# Fitting a nanobody to a DUF4325 domain

A protein surface that mixes aromatic and aliphatic side chains with acidic ones poses a chemical problem: a binder must cover the oily patches without stranding polar groups away from water. The target here, a DUF4325 domain-containing protein from Flavobacteriaceae, presents such a surface, formed mostly by helices.

Target sequence: MIQIELNKKYGPVISDEESKLIYDELINLIDNNKTVKLNFKDIITMSTKSAKRIFGEIYFKMKPEDFYNRIIIENASSILQEIIYDSIINYSEGENK

Starting nanobody: QVQLVESGGGLVQAGGSLRLSCAASGYSYNDKAMGWFRQAPGKEREGVAAMNLIFGTTLYADSVKGRFTISRDKGKNTVYLQMDSLKPEDTATYYCAALRRRSLGPDADHWGQGTQVTVSS

Predicted complex (target, then binder):
Amino acid sequence: MIQIELNKKYGPVISDEESKLIYDELINLIDNNKTVKLNFKDIITMSTKSAKRIFGEIYFKMKPEDFYNRIIIENASSILQEIIYDSIINYSEGENK
Amino acid sequence: QVQLVESGGGLVQAGGSLRLSCAASGYSYNDKAMGWFRQAPGKEREGVAAMNLIFGTTLYADSVKGRFTISRDKGKNTVYLQMDSLKPEDTATYYCAALRRRSLGPDADHWGQGTQVTVSS
């Protein structure tokens, strides 16, 4: 299992540019059959665009069963949980039409 | 369609323990939480415990806090309800449910067939 300490790598706010780096790292780890723990301790916020890039795209690509088993999200604030949850719900196959 | 199969029910004396299992397969993109509900004869189905599948956070009915624990086995797509310190009033048919959100409300997308739990005094 691979652990990513987001605050230590990116600081307390995840920028849209950093969301691209996080997505690329996650895709590489997933393609190499890794399980990934994302530690959101001391992350204040990220944009909805960033959340969709990281989680909406990954959730759709992995399918629900694989996502629930291989992506572990820890220590996200209630505000971040809502941002992430909304990015997954609002990122449907038809959303970009 | 998600399929949900409960097991682990039975007869137990008050103060005893049971562990219910819910095997799930075929999750849809709308299935983001799982819950355990129960229904005694002549009563409405009530939420007991729920878990968010994305974050692993839990919610419990006040009547079961400290006694029941919902958990998930990541490798098997299985959700559990560990029931400790059982009381006669816990006697009911227990159902697992696939939910859009973590909630104790009875508005589930899909229900299992149910498993009977009987607690004798």

Residues are numbered sequentially along each chain, without an antibody numbering scheme. All structures are predicted, and every effect comes from comparing modelled interfaces rather than from measurement. Each trial edits the reference, meaning the best design so far. Initially this is the starting nanobody, which the model cannot place reliably on the target.

## Trial 1: Y29H, D31V and R101K

The edits replace the binder's Tyr29 and Asp31 in CDR1 and Arg101 in CDR3, none of which has a known partner. The modelled interface is essentially unchanged. Placement remains uncertain, and the reference stays.

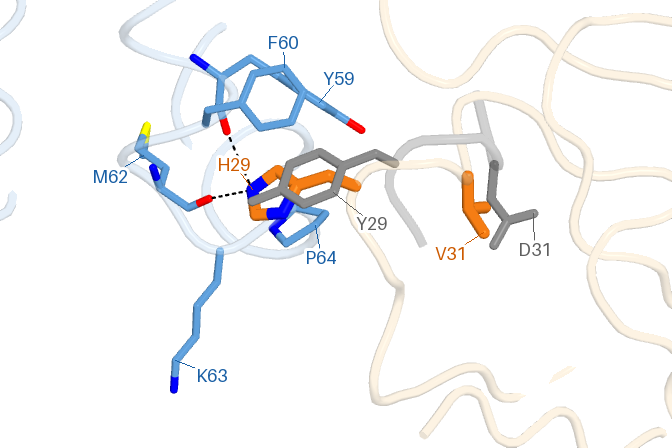
Y29H and D31V near target Tyr59, Phe60 and Pro64, with old side chains gray, new ones orange and target residues blue, as in all close-ups. Dashes in these pictures mark polar contacts in a single prediction; some don't hold up in repeat predictions, and the text doesn't count them.

## Trial 2: I54Y

The binder's Ile54, in CDR2 and without established contacts, becomes a larger, aromatic residue. The edit is expected to hurt and is dropped. No dependable binding mode emerges to explain why.

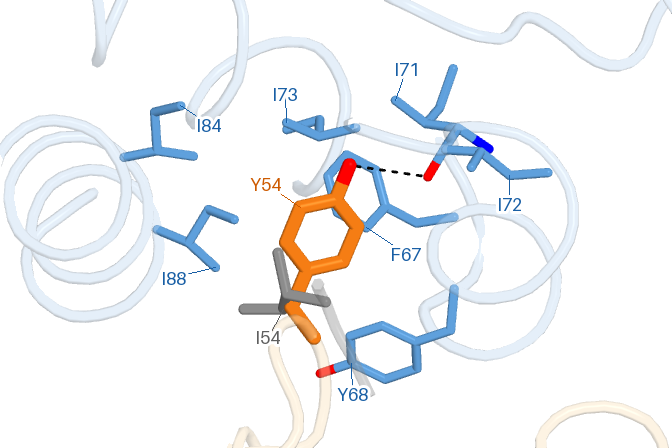
I54Y beside target Phe67, Tyr68, Ile73 and Ile84.

## Trial 3: F55H

A smaller, polar ring replaces the binder's Phe55 in CDR2, whose partners are likewise undefined. The modelled interface deteriorates. Lost hydrophobic surface may be responsible, but the variant's position is too uncertain to tell, and phenylalanine stays.

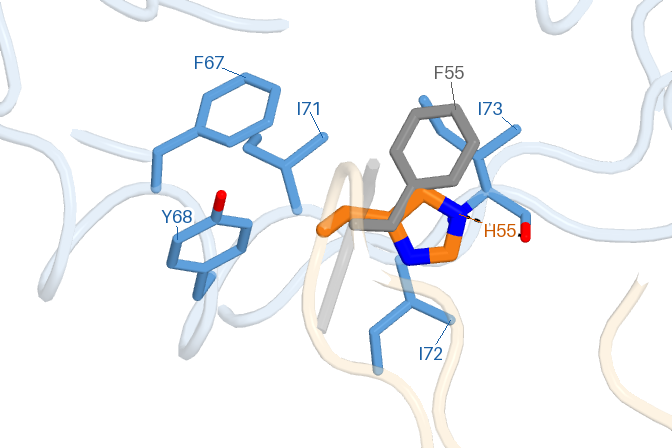
F55H near target Phe67, Tyr68 and Ile73, with the old binder laid onto the new pose.

## Trial 4: Y29P and F55M

Two binder rings with no assigned contacts give way to rigid proline in CDR1 and flexible methionine in CDR2. The variant is predicted to bind more weakly. It still lacks a reliable placement, neither edit can be blamed alone, and both are discarded.

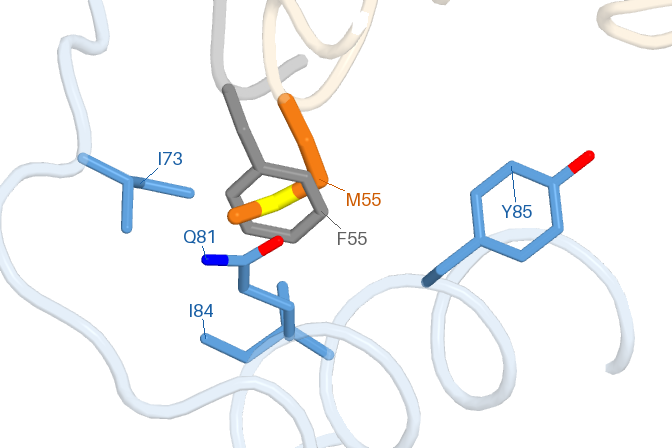
F55M among target Ile73, Gln81, Ile84 and Tyr85.

## Trial 5: Y27R

This edit puts a positive charge in place of the binder's Tyr27, a CDR1 residue with no defined partner yet. The modelled interface worsens. With the complex still unresolved, contacts offer no explanation, and the start remains the reference.

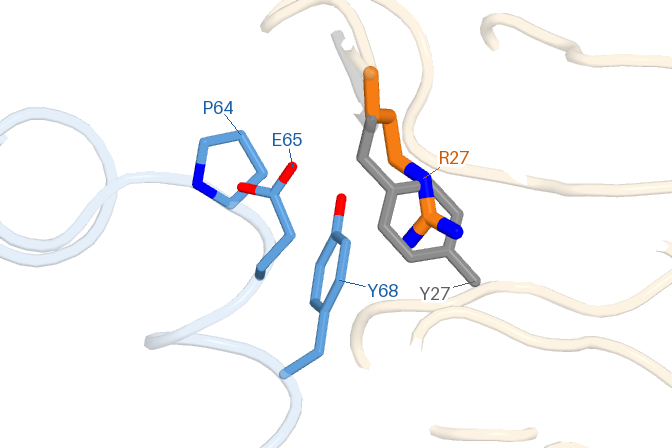
Y27R near target Pro64, Glu65 and Tyr68.

## Trial 6: D31V, K32Y and L53I

The binder's Asp31 and Lys32 in CDR1 lose their charges, and Leu53 in CDR2 becomes its isomer. None has established contacts. The modelled interface improves, and this variant becomes the reference.

The nanobody now takes a definite position. Its Tyr32 lies against target Tyr59, Tyr85, Ile88 and Ile89. The Val31 backbone hydrogen-bonds to target Tyr68, which Ile53 also touches. Uncharged side chains plausibly suit this hydrophobic face better, although the three edits cannot be credited separately.

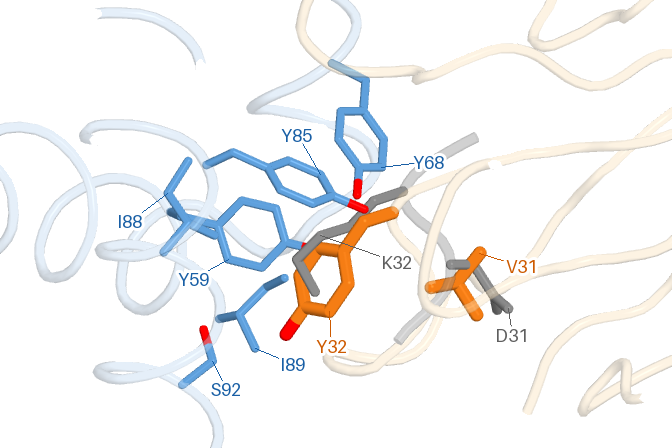
K32Y and D31V with target Tyr59, Tyr68, Tyr85, Ile88 and Ile89.

## Trial 7: F55Y

The binder's Phe55 now nestles against target Ile73, Gln81 and Ile84, and the edit adds a hydroxyl to its ring. Predicted binding becomes far weaker. The model loses its firm placement, perhaps because this largely nonpolar recess cannot accommodate a polar group. Phe55 stays.

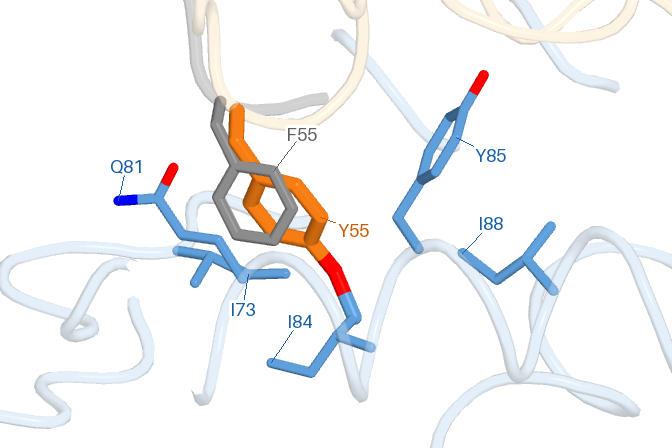
F55Y among target Ile73, Gln81, Ile84 and Tyr85.

## Trial 8: I53L

The binder's Ile53, resting on target Tyr68, reverts to leucine. The variant is predicted to bind more tightly and becomes the reference.

Leu53 keeps the same partner, but its surroundings shift. The binder's Tyr32 gains a hydrogen bond to target Glu93, and its framework Arg72 lies against target Tyr68 and hydrogen-bonds to that residue's backbone. Meanwhile, binder Ile54 leaves target Tyr68, and the binder's Gly26 backbone loses its bond to target Glu65. Leucine branches farther from the backbone than isoleucine, which may let the loops seat better.

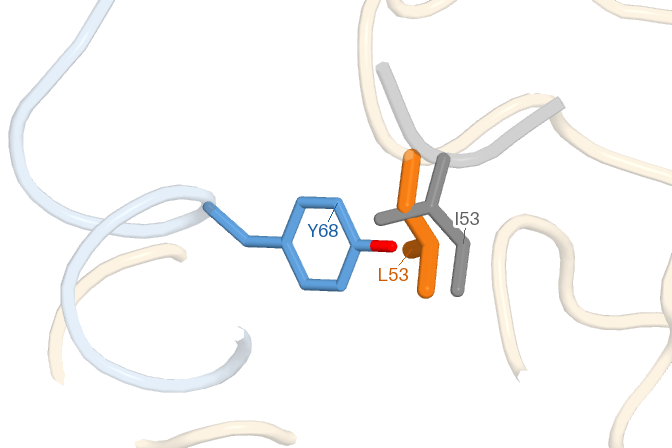
I53L against target Tyr68.

## Trial 9: Y29N

Asparagine replaces the binder's Tyr29, which contacts target Tyr59, Phe60, Lys63, Pro64 and Ser92 and hydrogen-bonds to the Phe60 backbone. The modelled interface deteriorates, so tyrosine is retained.

Asn29 only grazes target Tyr59, Pro64 and Ser92. Hydrogen bonds also disappear between binder Tyr32 and target Glu93, and between binder Arg72 and target Asn69. A short amide probably cannot fill the space while reaching the target backbone.

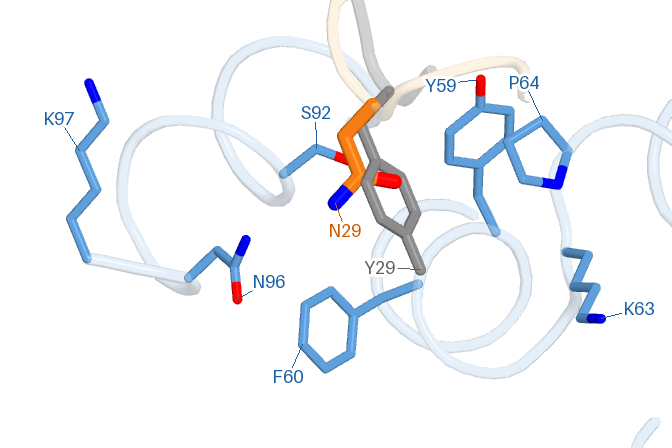
Y29N near target Tyr59, Phe60, Lys63, Pro64 and Ser92.

## Trial 10: N30I

The binder's Asn30 in CDR1, which just brushes target Glu93, becomes isoleucine. This is expected to hurt severely, and the edit is rejected. The nanobody no longer has a dependable position. So faint a contact cannot explain the loss, but a bulky, beta-branched residue may distort the loop between the binder's Tyr29 and Tyr32.

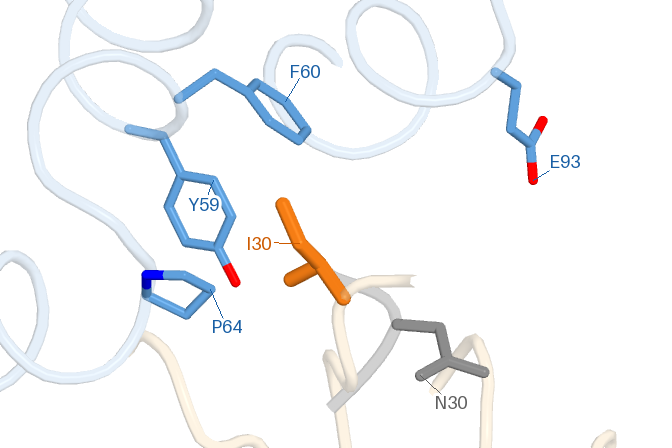
N30I near target Tyr59, Phe60, Pro64 and Glu93.

## Trial 11: S28T and N52S

Both binder positions are peripheral: Ser28 in CDR1 skims target Tyr59 and Pro64, and Asn52 in CDR2 skims target Tyr85. The modelled interface improves greatly, and both edits enter the reference.

Thr28 keeps the same light contacts, while Ser52 has no steady partner. Binder Ile54 leaves target Tyr85, and binder Arg101 loses a salt bridge to target Asp86. These contacts do not explain the gain. Loop shape may matter, and neither edit is tested alone.

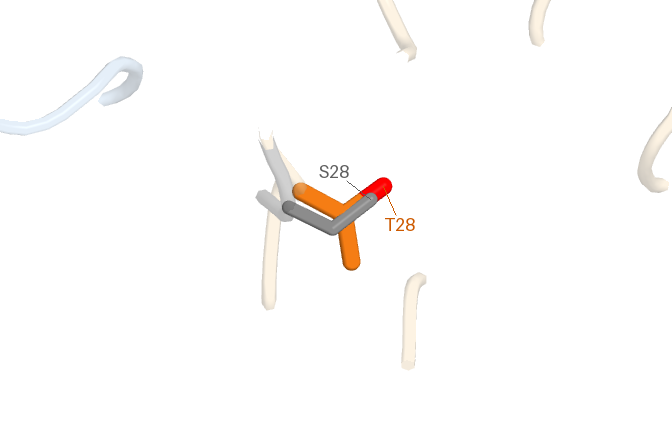
S28T, with no target residue close enough to be drawn.

## Trial 12: R101K

Lysine replaces the binder's Arg101, which forms a salt bridge with target Glu82 and leans on target Tyr85. Predicted binding stays about the same, and arginine remains.

Lys101 preserves both interactions, suggesting that either long, positive side chain serves. Binder Tyr29 loses a hydrogen bond to target Lys63 and contact with target Asn96, without evident net cost.

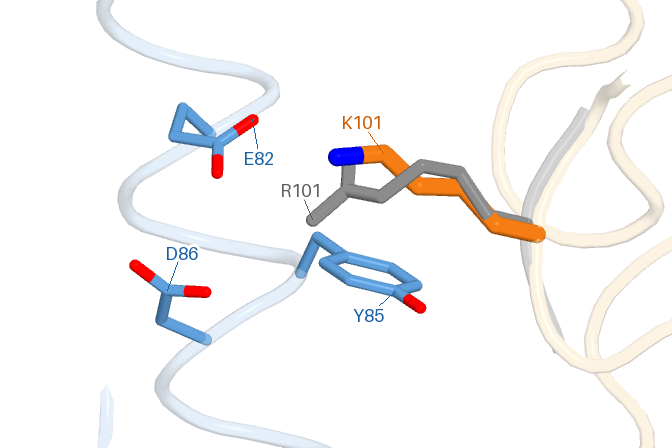
R101K with target Glu82, Tyr85 and Asp86.

## Trial 13: N30G

This edit removes the side chain of the binder's Asn30, still in marginal contact with target Glu93. It is expected to help, and the variant becomes the reference.

Gly30 remains marginal. Binder Tyr29 loses its links to target Lys63 and Asn96, and binder Arg72 its hydrogen bond to target Asn69, so added contacts are not the explanation. Glycine outperforms asparagine, which outperforms isoleucine, an order consistent with a tight turn or limited room.

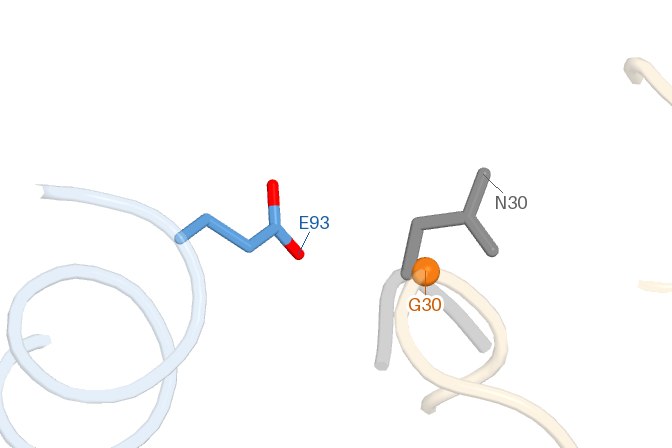
N30G near target Glu93.

## Trial 14: F55H

Histidine is tried again at the binder's Phe55, now seated against target Ile73, Gln81 and Ile84. The modelled interface deteriorates sharply, and Phe55 is kept. As with tyrosine, the placement becomes unreliable. Aromaticity alone seems insufficient, since both rings carrying polar atoms fare poorly here.

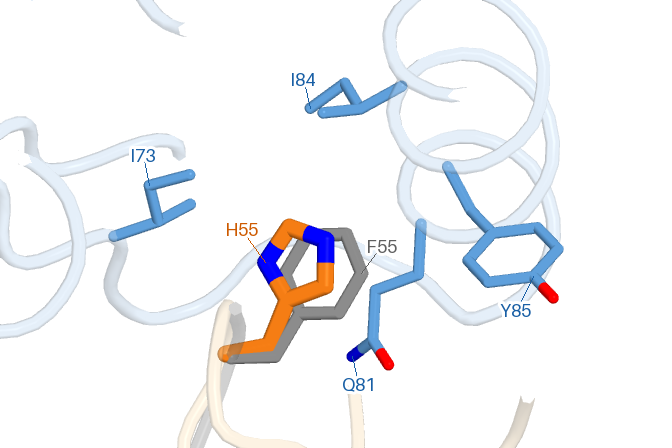
F55H near target Ile73, Gln81 and Ile84, with the variant laid onto the earlier design's pose.

## Trial 15: G26N, L53V and R101W

The edits span all three binder loops. Gly26 lightly touches target Glu65, Leu53 rests on target Tyr68, and Arg101 on target Tyr85. The variant is predicted to bind far more weakly and is set aside.

Val53 and Trp101 retain those partners, and the Asn26 backbone hydrogen-bonds to target Glu65. Binder Ile54 regains target Tyr85, while binder Arg72 and Asn77 replace the Gly75 backbone in bonding to target Asn69. These contacts do not account for the decline. Valine's beta branch may repeat isoleucine's disadvantage, but no edit is isolated.

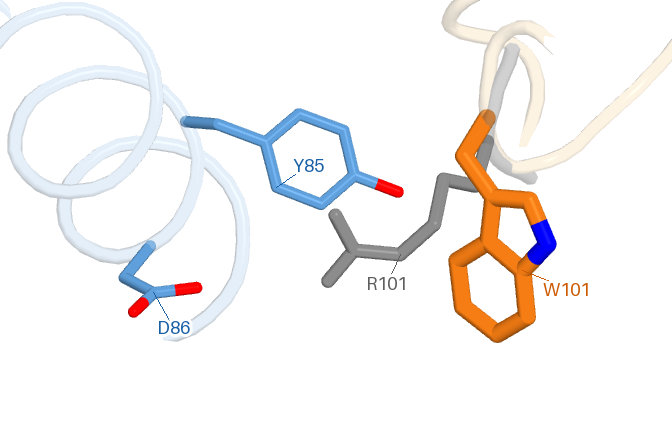
R101W beside target Tyr85 and Asp86.

## Trial 16: Y32G

Glycine replaces the binder's Tyr32, which contacts target Tyr59, Tyr85, Ile89 and Glu93 and hydrogen-bonds to the last. Predicted binding weakens drastically, so the reference stands.

The backbones of binder Gly32 and Gly30 now hydrogen-bond to target Tyr85 and Tyr59, respectively. Binder Ile54 gains target Tyr68 and Tyr85, while binder Tyr27 loses target Tyr68. These rearrangements apparently cannot replace a ring that covers hydrophobic surface and also satisfies a carboxylate.

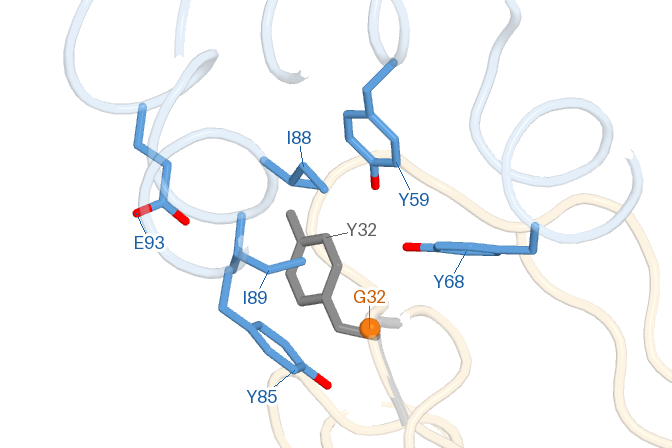
Y32G with target Tyr59, Tyr85, Ile89 and Glu93.

## The resulting design

The best design comes from trial 13 and carries S28T, N30G, D31V, K32Y and N52S. Its modelled interface is far better than that of the start and is predicted with confidence.

Final nanobody: QVQLVESGGGLVQAGGSLRLSCAASGYTYGVYAMGWFRQAPGKEREGVAAMSLIFGTTLYADSVKGRFTISRDKGKNTVYLQMDSLKPEDTATYYCAALRRRSLGPDADHWGQGTQVTVSS

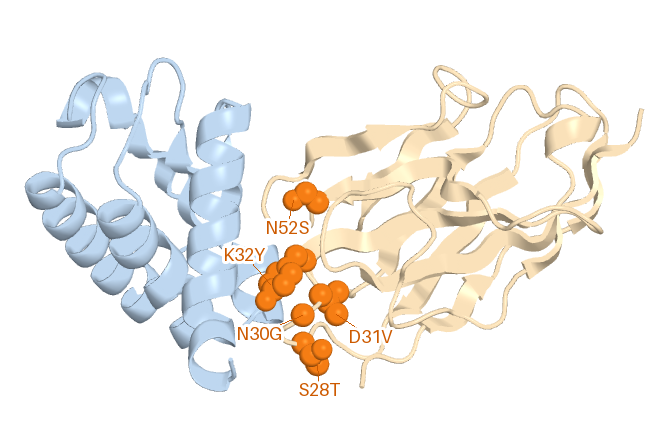
The whole final complex, with the target pale blue, the binder pale orange and side chains that differ from the start as orange spheres.

## What this target wants from a binder

The predictions favor three aromatic anchors on the binder. Tyr29 covers the patch around target Tyr59, Phe60 and Pro64 and bonds to the Phe60 backbone. Tyr32 spans target Tyr59, Tyr85 and Ile89 while bonding to Glu93. Phe55 supplies a wholly nonpolar ring to target Ile73, Gln81 and Ile84.

Target Tyr68 is a hub, engaged by the binder's Tyr27, Leu53, Arg72 and Val31 backbone, with leucine preferred over isoleucine at 53. Binder Ile54 covers target Ile88. In CDR3, Arg100 forms a salt bridge with target Glu93, though it is never varied, and arginine or lysine at 101 can lie along target Tyr85.

The models also favor glycine at binder position 30 and the pairing of Thr28 with Ser52, probably for loop shape. They argue against shrinking the tyrosines at 29 and 32, placing polar rings at 55, or adding branched bulk at 30.